Designing a nanobody against a DUF4170 protein

The target is a DUF4170 domain-containing protein from Pseudomonadota, and the sequence used may be just one domain of it. The binding site combines strands, helices and loops.

Target sequence: MSKSTSSPESAPQLLHLVFGGELKTLNGHEFREPDSLDVVGIFPDYPSAYAAWKSAAQRSVDNAMMRYFVVPLHRMLDFSQPTTAAT

Starting nanobody: QVQLVESGGGSVQAGGSLRLSCAASGYTDNIDRLGWFRQAPGKEREGVAALRIEGGSPYYADSVKGRFTVSLDNAKNTVYLQMNSLKPEDTALYYCAAMVPDEYEGIIFPDKTYWGQGTQVTVSA

Here is the predicted structure of the unmutated complex.
């Protein structure tokens, strides 16, 4: 799978969410305390989100169960959902 | 990708010791964690021990703390599991695992896992 990114100087904002927390298992995706996630922030492009993600991952090196994610939030904002986003 | 080759498994009496080795090759630059999982017949695969490549404290399952030691060669290509005071309940197929952040079209999942073929550890009473 090739990873391909281009500079966003002439493109619209591509918001990315960075967040993480302590997982229940070493290689799972369920958080131990989903009410207490570390929301690092929302960033205007992938390069800035990646930098924040890497910094958060490095700051948490002493906890082997901490995991951080980047999610392209701008793709979720493409849905025409009135007042309810569920289902 | 990442290729993982385990060795060091075998049969041993309870109270004995074994040392597992796992050599990683291929595209190893992005490995975040190396570790060991095991699966006994009829059970789910479980994490046993793991290390961050960049340092920090190792992870150990409660069932192996004080008996097993995970370590990493300075070259970052080989992870070891020293297993002491072995018990029959340690009998399982042991897998080396490399955990790699997976970057895909603006998404990062922290735990794309590559697996070895496994090495059998059998502990007799």
């Amino acid at each position: 799978m090739s990873k391909s990114t281009s500079s966003p100087e002439s493109a619209p904002q591509l918001l990315h969410l960075v967040f993480g927390g302590e997982l229940k298992t070493l290689n799972g995706h369920e958080f131990r305390e989903p009410d207490s996630l570390d929301v690092v922030g929302i960033f205007p492009d992938y390069p800035s989100a990646y930098a924040a993600w890497k910094s958060a991952a490095q700051r948490s090196v002493d906890n082997a169960m901490m995991r951080y994610f980047v999610v392209p939030l701008h793709r979720m904002l493409d849905f025409s959902q009135p007042t309810t986003a569920a289902t | 990708q990442v290729q993982l080759v385990e060795s060091g498994g075998g049969s041993v009496q309870a109270g004995g010791s074994l040392r597992l080795s796992c050599a990683a090759s291929g595209y190893t630059d992005n490995i975040d964690r190396l570790g060991w999982f095991r699966q006994a017949p009829g059970k789910e695969r479980e994490g046993v021990a793991a290390l961050r490549i960049e340092g920090g404290s190792p992870y150990y399952a409660d069932s192996v703390k004080g008996r097993f030691t995970v370590s990493l060669d300075n070259a970052k290509n080989t992870v070891y599991l020293q297993m002491n005071s072995l018990k029959p309940e340690d009998t399982a197929l042991y897998y080396c695992a490399a955990m790699v952040p997976d970057e895909y079209e603006g998404i990062i999942f922290p735990d794309k896992t590559y697996w070895g073929q496994g090495t059998q550890v059998t502990v007799s009473a």

Numbering is sequential along each chain, not by an antibody scheme. All structures and effects here are computed, and none is measured in the laboratory.

On the target, Tyr46, Tyr50 and Trp53 lie in a helical region, a strand runs from Met66 to Pro72, and loops present Leu26 and Val61 through Met65. The nanobody's CDR3 lies against the helix and strand, with its Ile108 making backbone hydrogen bonding contact with target Val70 and its Asp111 forming a salt bridge with target Arg67. CDR1, CDR2 and the framework meet the loops. This design is the first lead, and each mutant is made from and compared with the current lead.

The first mutant, Y104E, leaves predicted binding about the same. Neither tyrosine nor glutamate at this CDR3 position keeps steady contact with the target. Nearby, binder Glu103 loses its hydrogen bond to target Tyr46, and binder Pro110 trades target Arg67 for His29. The lead is unchanged.

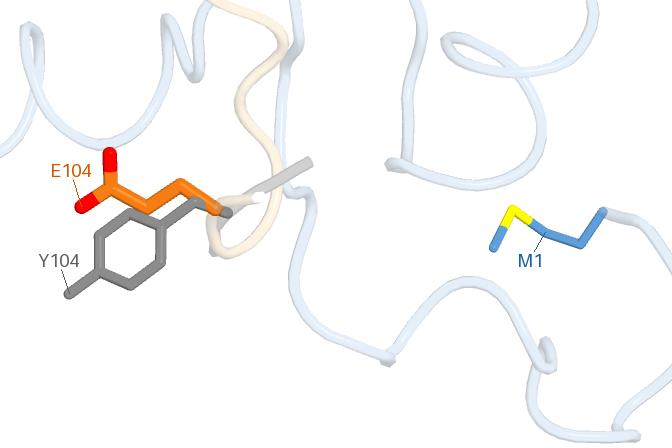
Y104E near target Met1, with the old side chain gray, the new one orange and the target blue. In every panel, a dashed line is a polar contact in that particular model; the text goes by what most predictions agree on, which may be fewer bonds.

G106Y is disfavored by the calculation. Gly106 in CDR3 grazes target His16, Tyr46, Val70 through Pro72 and Arg75. The mutant cannot be placed reliably, but a large ring may simply not fit these close surroundings.

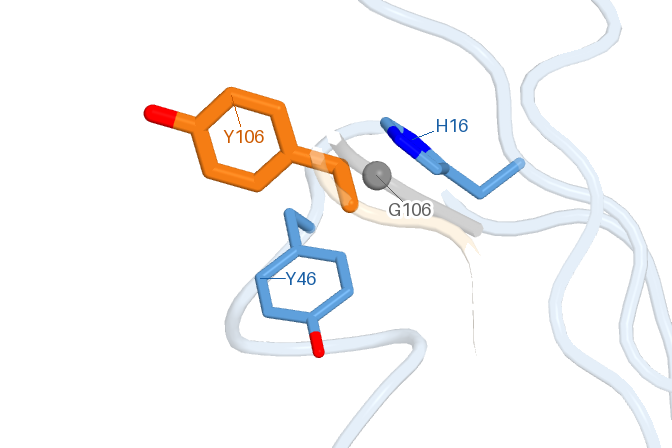
G106Y with target His16 and Tyr46.

Combining E103R and G106S gives a much poorer predicted binder. In the lead, binder Glu103 hydrogen bonds to target Tyr46 and rests against Tyr50. The mutant has no dependable binding geometry, so either the charge reversal or the added side chain at 106 could be responsible.

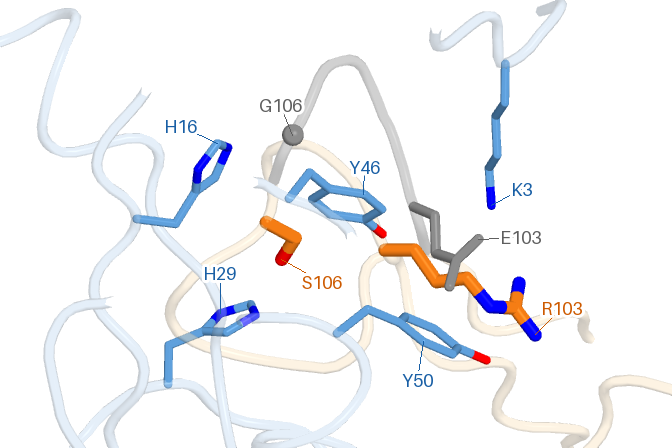
E103R and G106S overlaid on the lead's pose, near target His16, Tyr46 and Tyr50.

For E105Y with F109D, the predicted effect is negative. Binder Glu105 hydrogen bonds through its backbone to target Arg75, and binder Phe109 lies against target Phe69. Putting a charge beside that ring could be costly, but the mutant's placement is uncertain and the mutations cannot be separated.

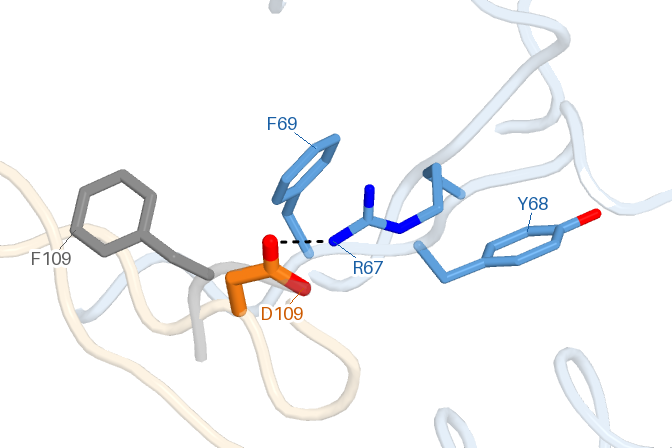
F109D with target Arg67, Tyr68 and Phe69.

With I107F, the modelled interface improves greatly. Isoleucine at this CDR3 position contacts target Pro72, whereas phenylalanine covers Val71 as well. A broad aromatic face plausibly suits this nonpolar stretch of strand, since such rings stack well on proline. This mutant becomes the current lead.

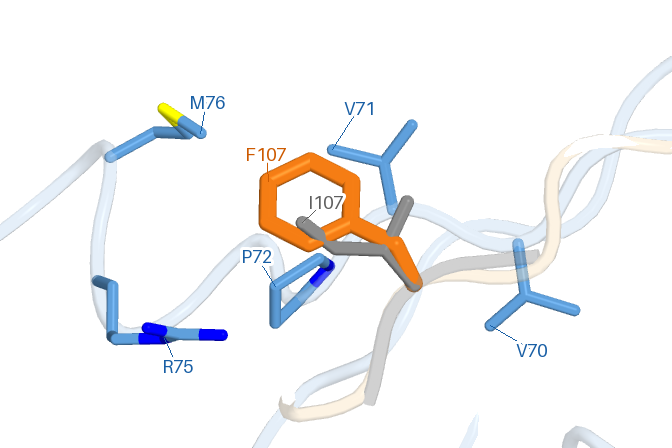
I107F with target Val70, Val71, Pro72, Arg75 and Met76.

Y59L is computed to be strongly unfavorable. Tyr59 in CDR2 spans target Leu26 and Met65. Leucine keeps Met65 and picks up Ala64 but loses Leu26, suggesting that it is too short to bridge the two loops.

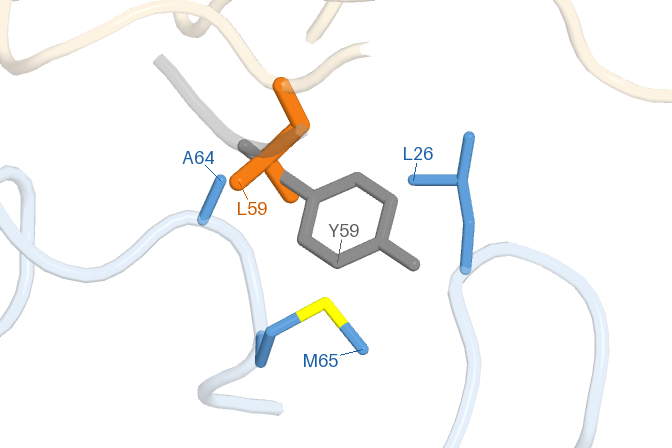
Y59L with target Leu26, Ala64 and Met65.

When R52K is paired with F107L, the modelled interface deteriorates sharply. Arg52 in CDR2 touches target Val61 and hydrogen bonds to the Ala57 backbone. Lysine keeps Val61, adds Ala64 and bonds to the Met66 backbone instead. Binder Leu107 still meets target Val71 and Pro72, while binder Ile108 loses target Tyr46. These modest shifts do not clearly account for the large penalty.

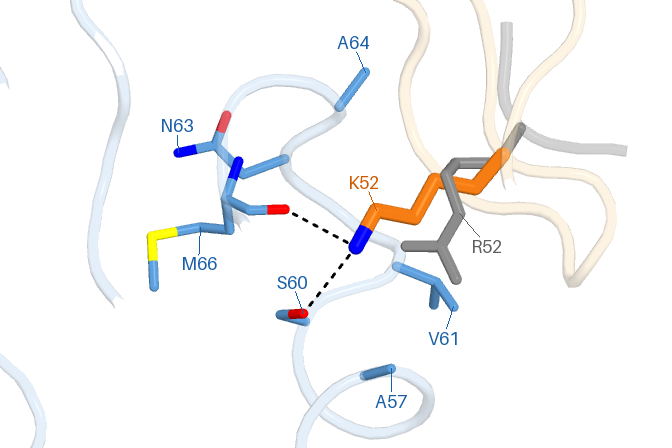
R52K with target Ala57, Val61, Ala64 and Met66.

The double mutant P101A and F107P is strongly disfavored. Binder Pro101 normally sits against target Trp53, and Phe107 against target Val71 and Pro72. No trustworthy complex emerges. Both mutations shrink a nonpolar side chain, and moving a proline may also reshape CDR3.

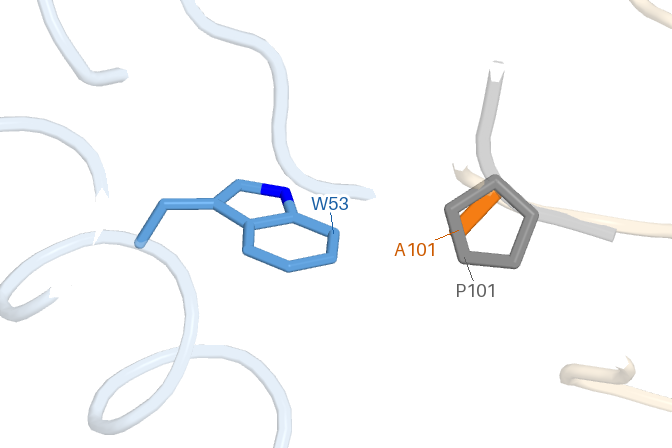
P101A overlaid on the lead's pose, beside target Trp53.

E54M together with I108W has a large negative predicted effect. Glu54 in CDR2 only brushes target Gln58, but binder Ile108 nestles among target Tyr46, Tyr50, Trp53 and Val70. Crowding by tryptophan is a reasonable suspect, although the mutant cannot be positioned with confidence and neither mutation is tested alone.

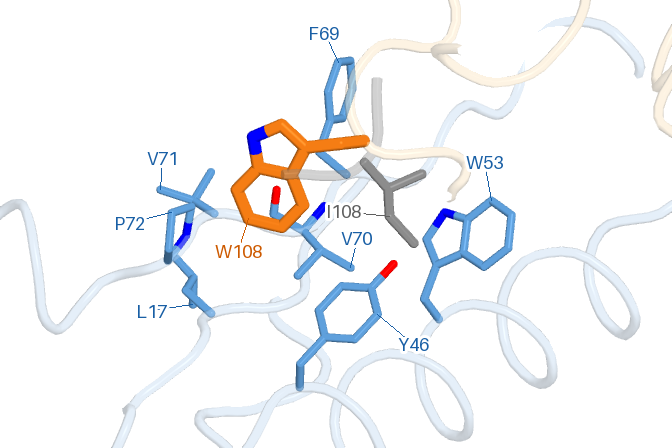
I108W overlaid on the lead's pose, among target Tyr46, Trp53, Phe69 and Val70.

Y104E, now tried in the lead carrying Phe107, yields a far poorer predicted binder. Position 104 again makes no lasting contact. Binder Ile108 loses target Tyr46, and Pro110 again trades target Arg67 for His29. The effect is presumably indirect, and it shows that a mutation harmless in one background can be costly in another.

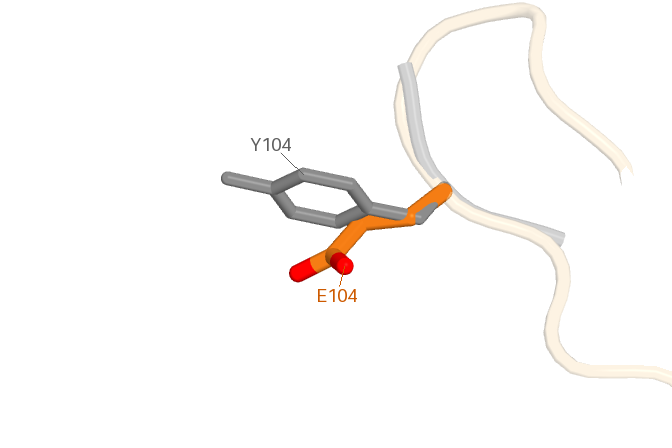
Y104E, with no target residue close enough to be drawn.

Y104E combined with F109G is favored by the calculation. Binder Glu104 skims target Tyr46, and Gly109 lightly touches target Phe69, as Phe109 does in the current lead. In CDR1, Asp32 gains a salt bridge with target Arg67, and Arg33 switches a hydrogen bond from the target's Met66 backbone to that of Leu26. Binder Glu103 and Glu105 lose their hydrogen bonds to the target.

Because Y104E alone is unfavorable in this background, F109G makes the difference, perhaps by letting CDR3 settle differently. Whether it would help without Glu104 is untested. Both mutations are carried forward.

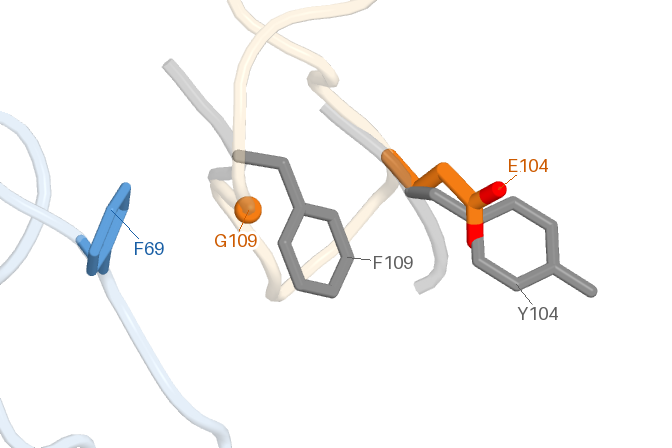
F109G and Y104E, with target Phe69.

P58T with E105Y gives a better predicted binder. Binder Glu105 by now has only marginal contact with target Arg75, whereas tyrosine lies against target Tyr46, an aromatic pairing. In CDR2, Thr58 grazes target Ala64 where proline had no steady contact, and binder Arg52 and Ser57 gain hydrogen bonds to the backbone of target Ser60 and Val61, respectively. Either mutation may contribute, and both enter the current lead.

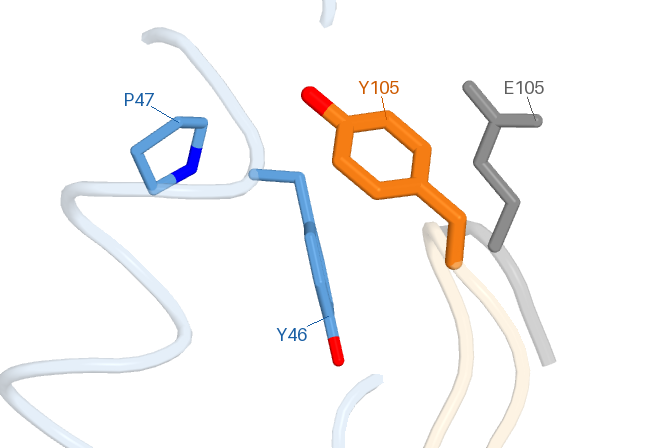
E105Y with target Tyr46 and Pro47.

Y105W has essentially no predicted effect. Tryptophan keeps the contact with target Tyr46 and extends to Pro47. Either ring seems to serve, with no evident reward for extra surface, so Tyr105 stays.

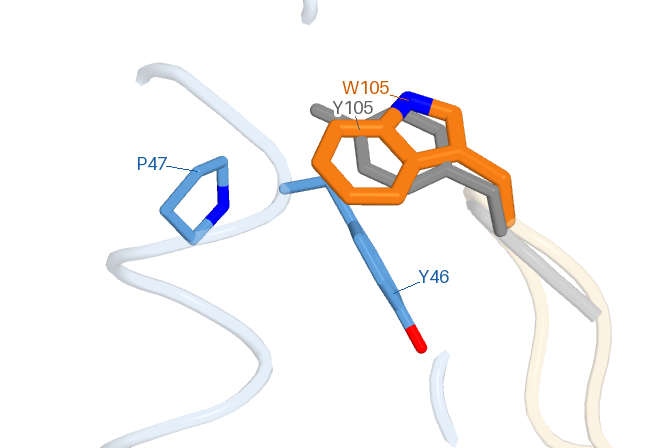
Y105W with target Tyr46 and Pro47.

R33S is computed to be neutral. Binder Arg33 hydrogen bonds to the backbone of target Leu26 and Ala64, but also presses against the like-charged Arg67. Serine gives up those bonds and hydrogen bonds to Arg67 instead. Relief of repulsion may offset the loss. The lead retains Arg33.

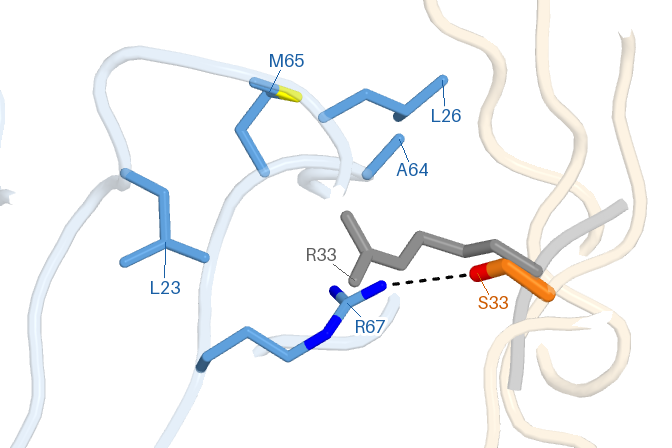
R33S with target Leu26, Ala64 and Arg67.

For R52S with F107L, the predicted effect is strongly negative. In the current lead, binder Arg52 hydrogen bonds to the backbone of target Ser60, Asn63 and Met66 and lies along Val61 and Ala64. The short serine keeps none of this, while binder Leu107 preserves the contact with target Pro72. The lost network is a likely cause, but both mutants at position 52 also carry F107L, so the blame remains unassigned.

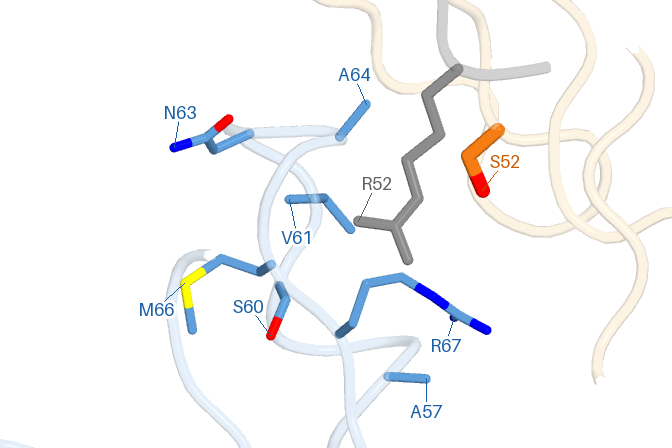
R52S with target Ser60, Val61, Asn63, Ala64 and Met66.

Y59M with F107Q leaves the modelled interface about as good as before. Unlike leucine, methionine at binder position 59 reaches both target Leu26 and Met65, which supports the idea that length matters there. Binder Gln107 stays against target Pro72 and adds a hydrogen bond to Arg75, possibly compensating for the missing ring. Neither mutation is kept.

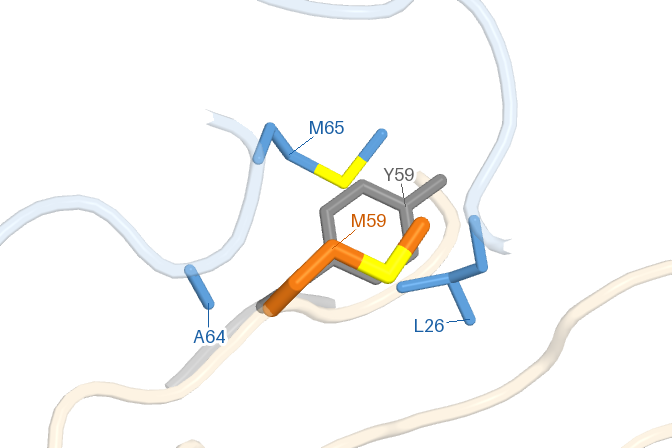
Y59M with target Leu26, Ala64 and Met65.

G106M is heavily disfavored by the calculation. Where glycine only skirts the surface, methionine contacts target Tyr46, and its backbone hydrogen bonds to His16. However, binder Tyr105 loses Tyr46 and binder Pro110 loses target Phe69. The new side chain appears to gain contacts by displacing its neighbors.

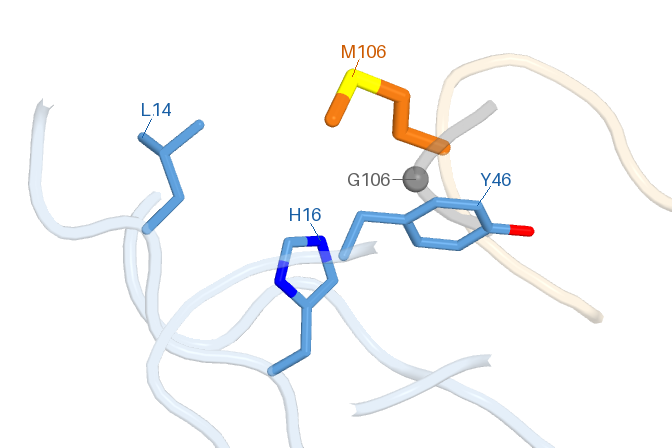
G106M with target Leu14, His16 and Tyr46.

T58Y makes no appreciable predicted difference. Threonine and tyrosine both only brush target Ala64, suggesting that this CDR2 side chain lies at the edge of the interface. Thr58 remains.

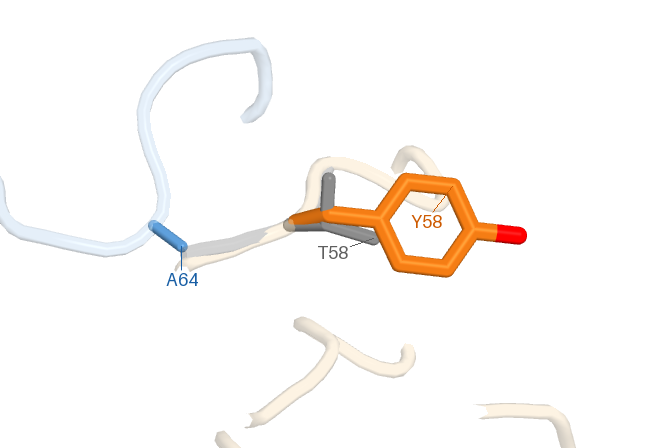
T58Y with target Ala64.

G106N with T113A is computed to be very unfavorable. Binder Asn106 makes the same new contacts with target His16 and Tyr46 as methionine, and Tyr105 again loses Tyr46. Binder Arg52 also loses its bond to the target's Met66 backbone. Ala113 in CDR3 gives up only threonine's slight contact with target Asn27, so the pattern points to position 106, though it is not isolated here.

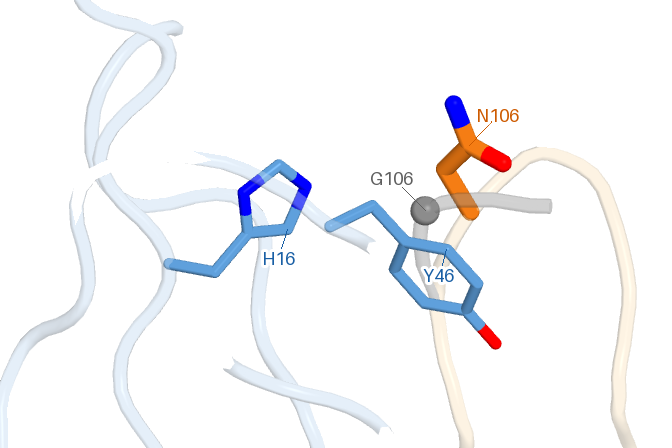
G106N with target His16 and Tyr46.

The best design is therefore the lead carrying P58T, Y104E, E105Y, I107F and F109G. It is a far better predicted binder than the starting nanobody, and its interface is modelled with confidence.

Final sequence: QVQLVESGGGSVQAGGSLRLSCAASGYTDNIDRLGWFRQAPGKEREGVAALRIEGGSTYYADSVKGRFTVSLDNAKNTVYLQMNSLKPEDTALYYCAAMVPDEEYGFIGPDKTYWGQGTQVTVSA

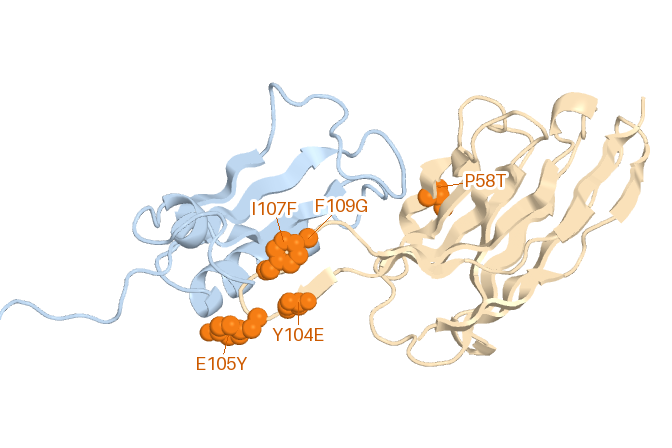
The final complex, with the target pale blue, the binder pale orange and side chains that differ from the start as orange spheres.

The predictions favor a CDR3 that fits closely against the target's helix and strand. Binder Ile108 sits among target Tyr50, Trp53 and Val70 and pairs with the Val70 backbone. Phenylalanine at 107 suits target Pro72, with glutamine tolerated alongside Y59M, and an aromatic ring at 105 suits target Tyr46. Glycine is preferred at 106, and also at 109 when 104 is glutamate. Binder Asp32 and Asp111 supply negative charge for target Arg67.

At the target's loops, the modelled interface favors a long, largely nonpolar side chain at binder position 59 to span Leu26 and Met65, with binder Phe37, Ala50 and Met99 also surrounding Leu26. Arg52 is best retained for its backbone hydrogen bonds, while positions 33 and 58 tolerate the substitutions tried. The calculations argue against any tested side chain at 106, leucine at 59, and Glu104 without Gly109. Tryptophan at 108 and leucine or proline at 107 also warrant caution, although they appear only in double mutants.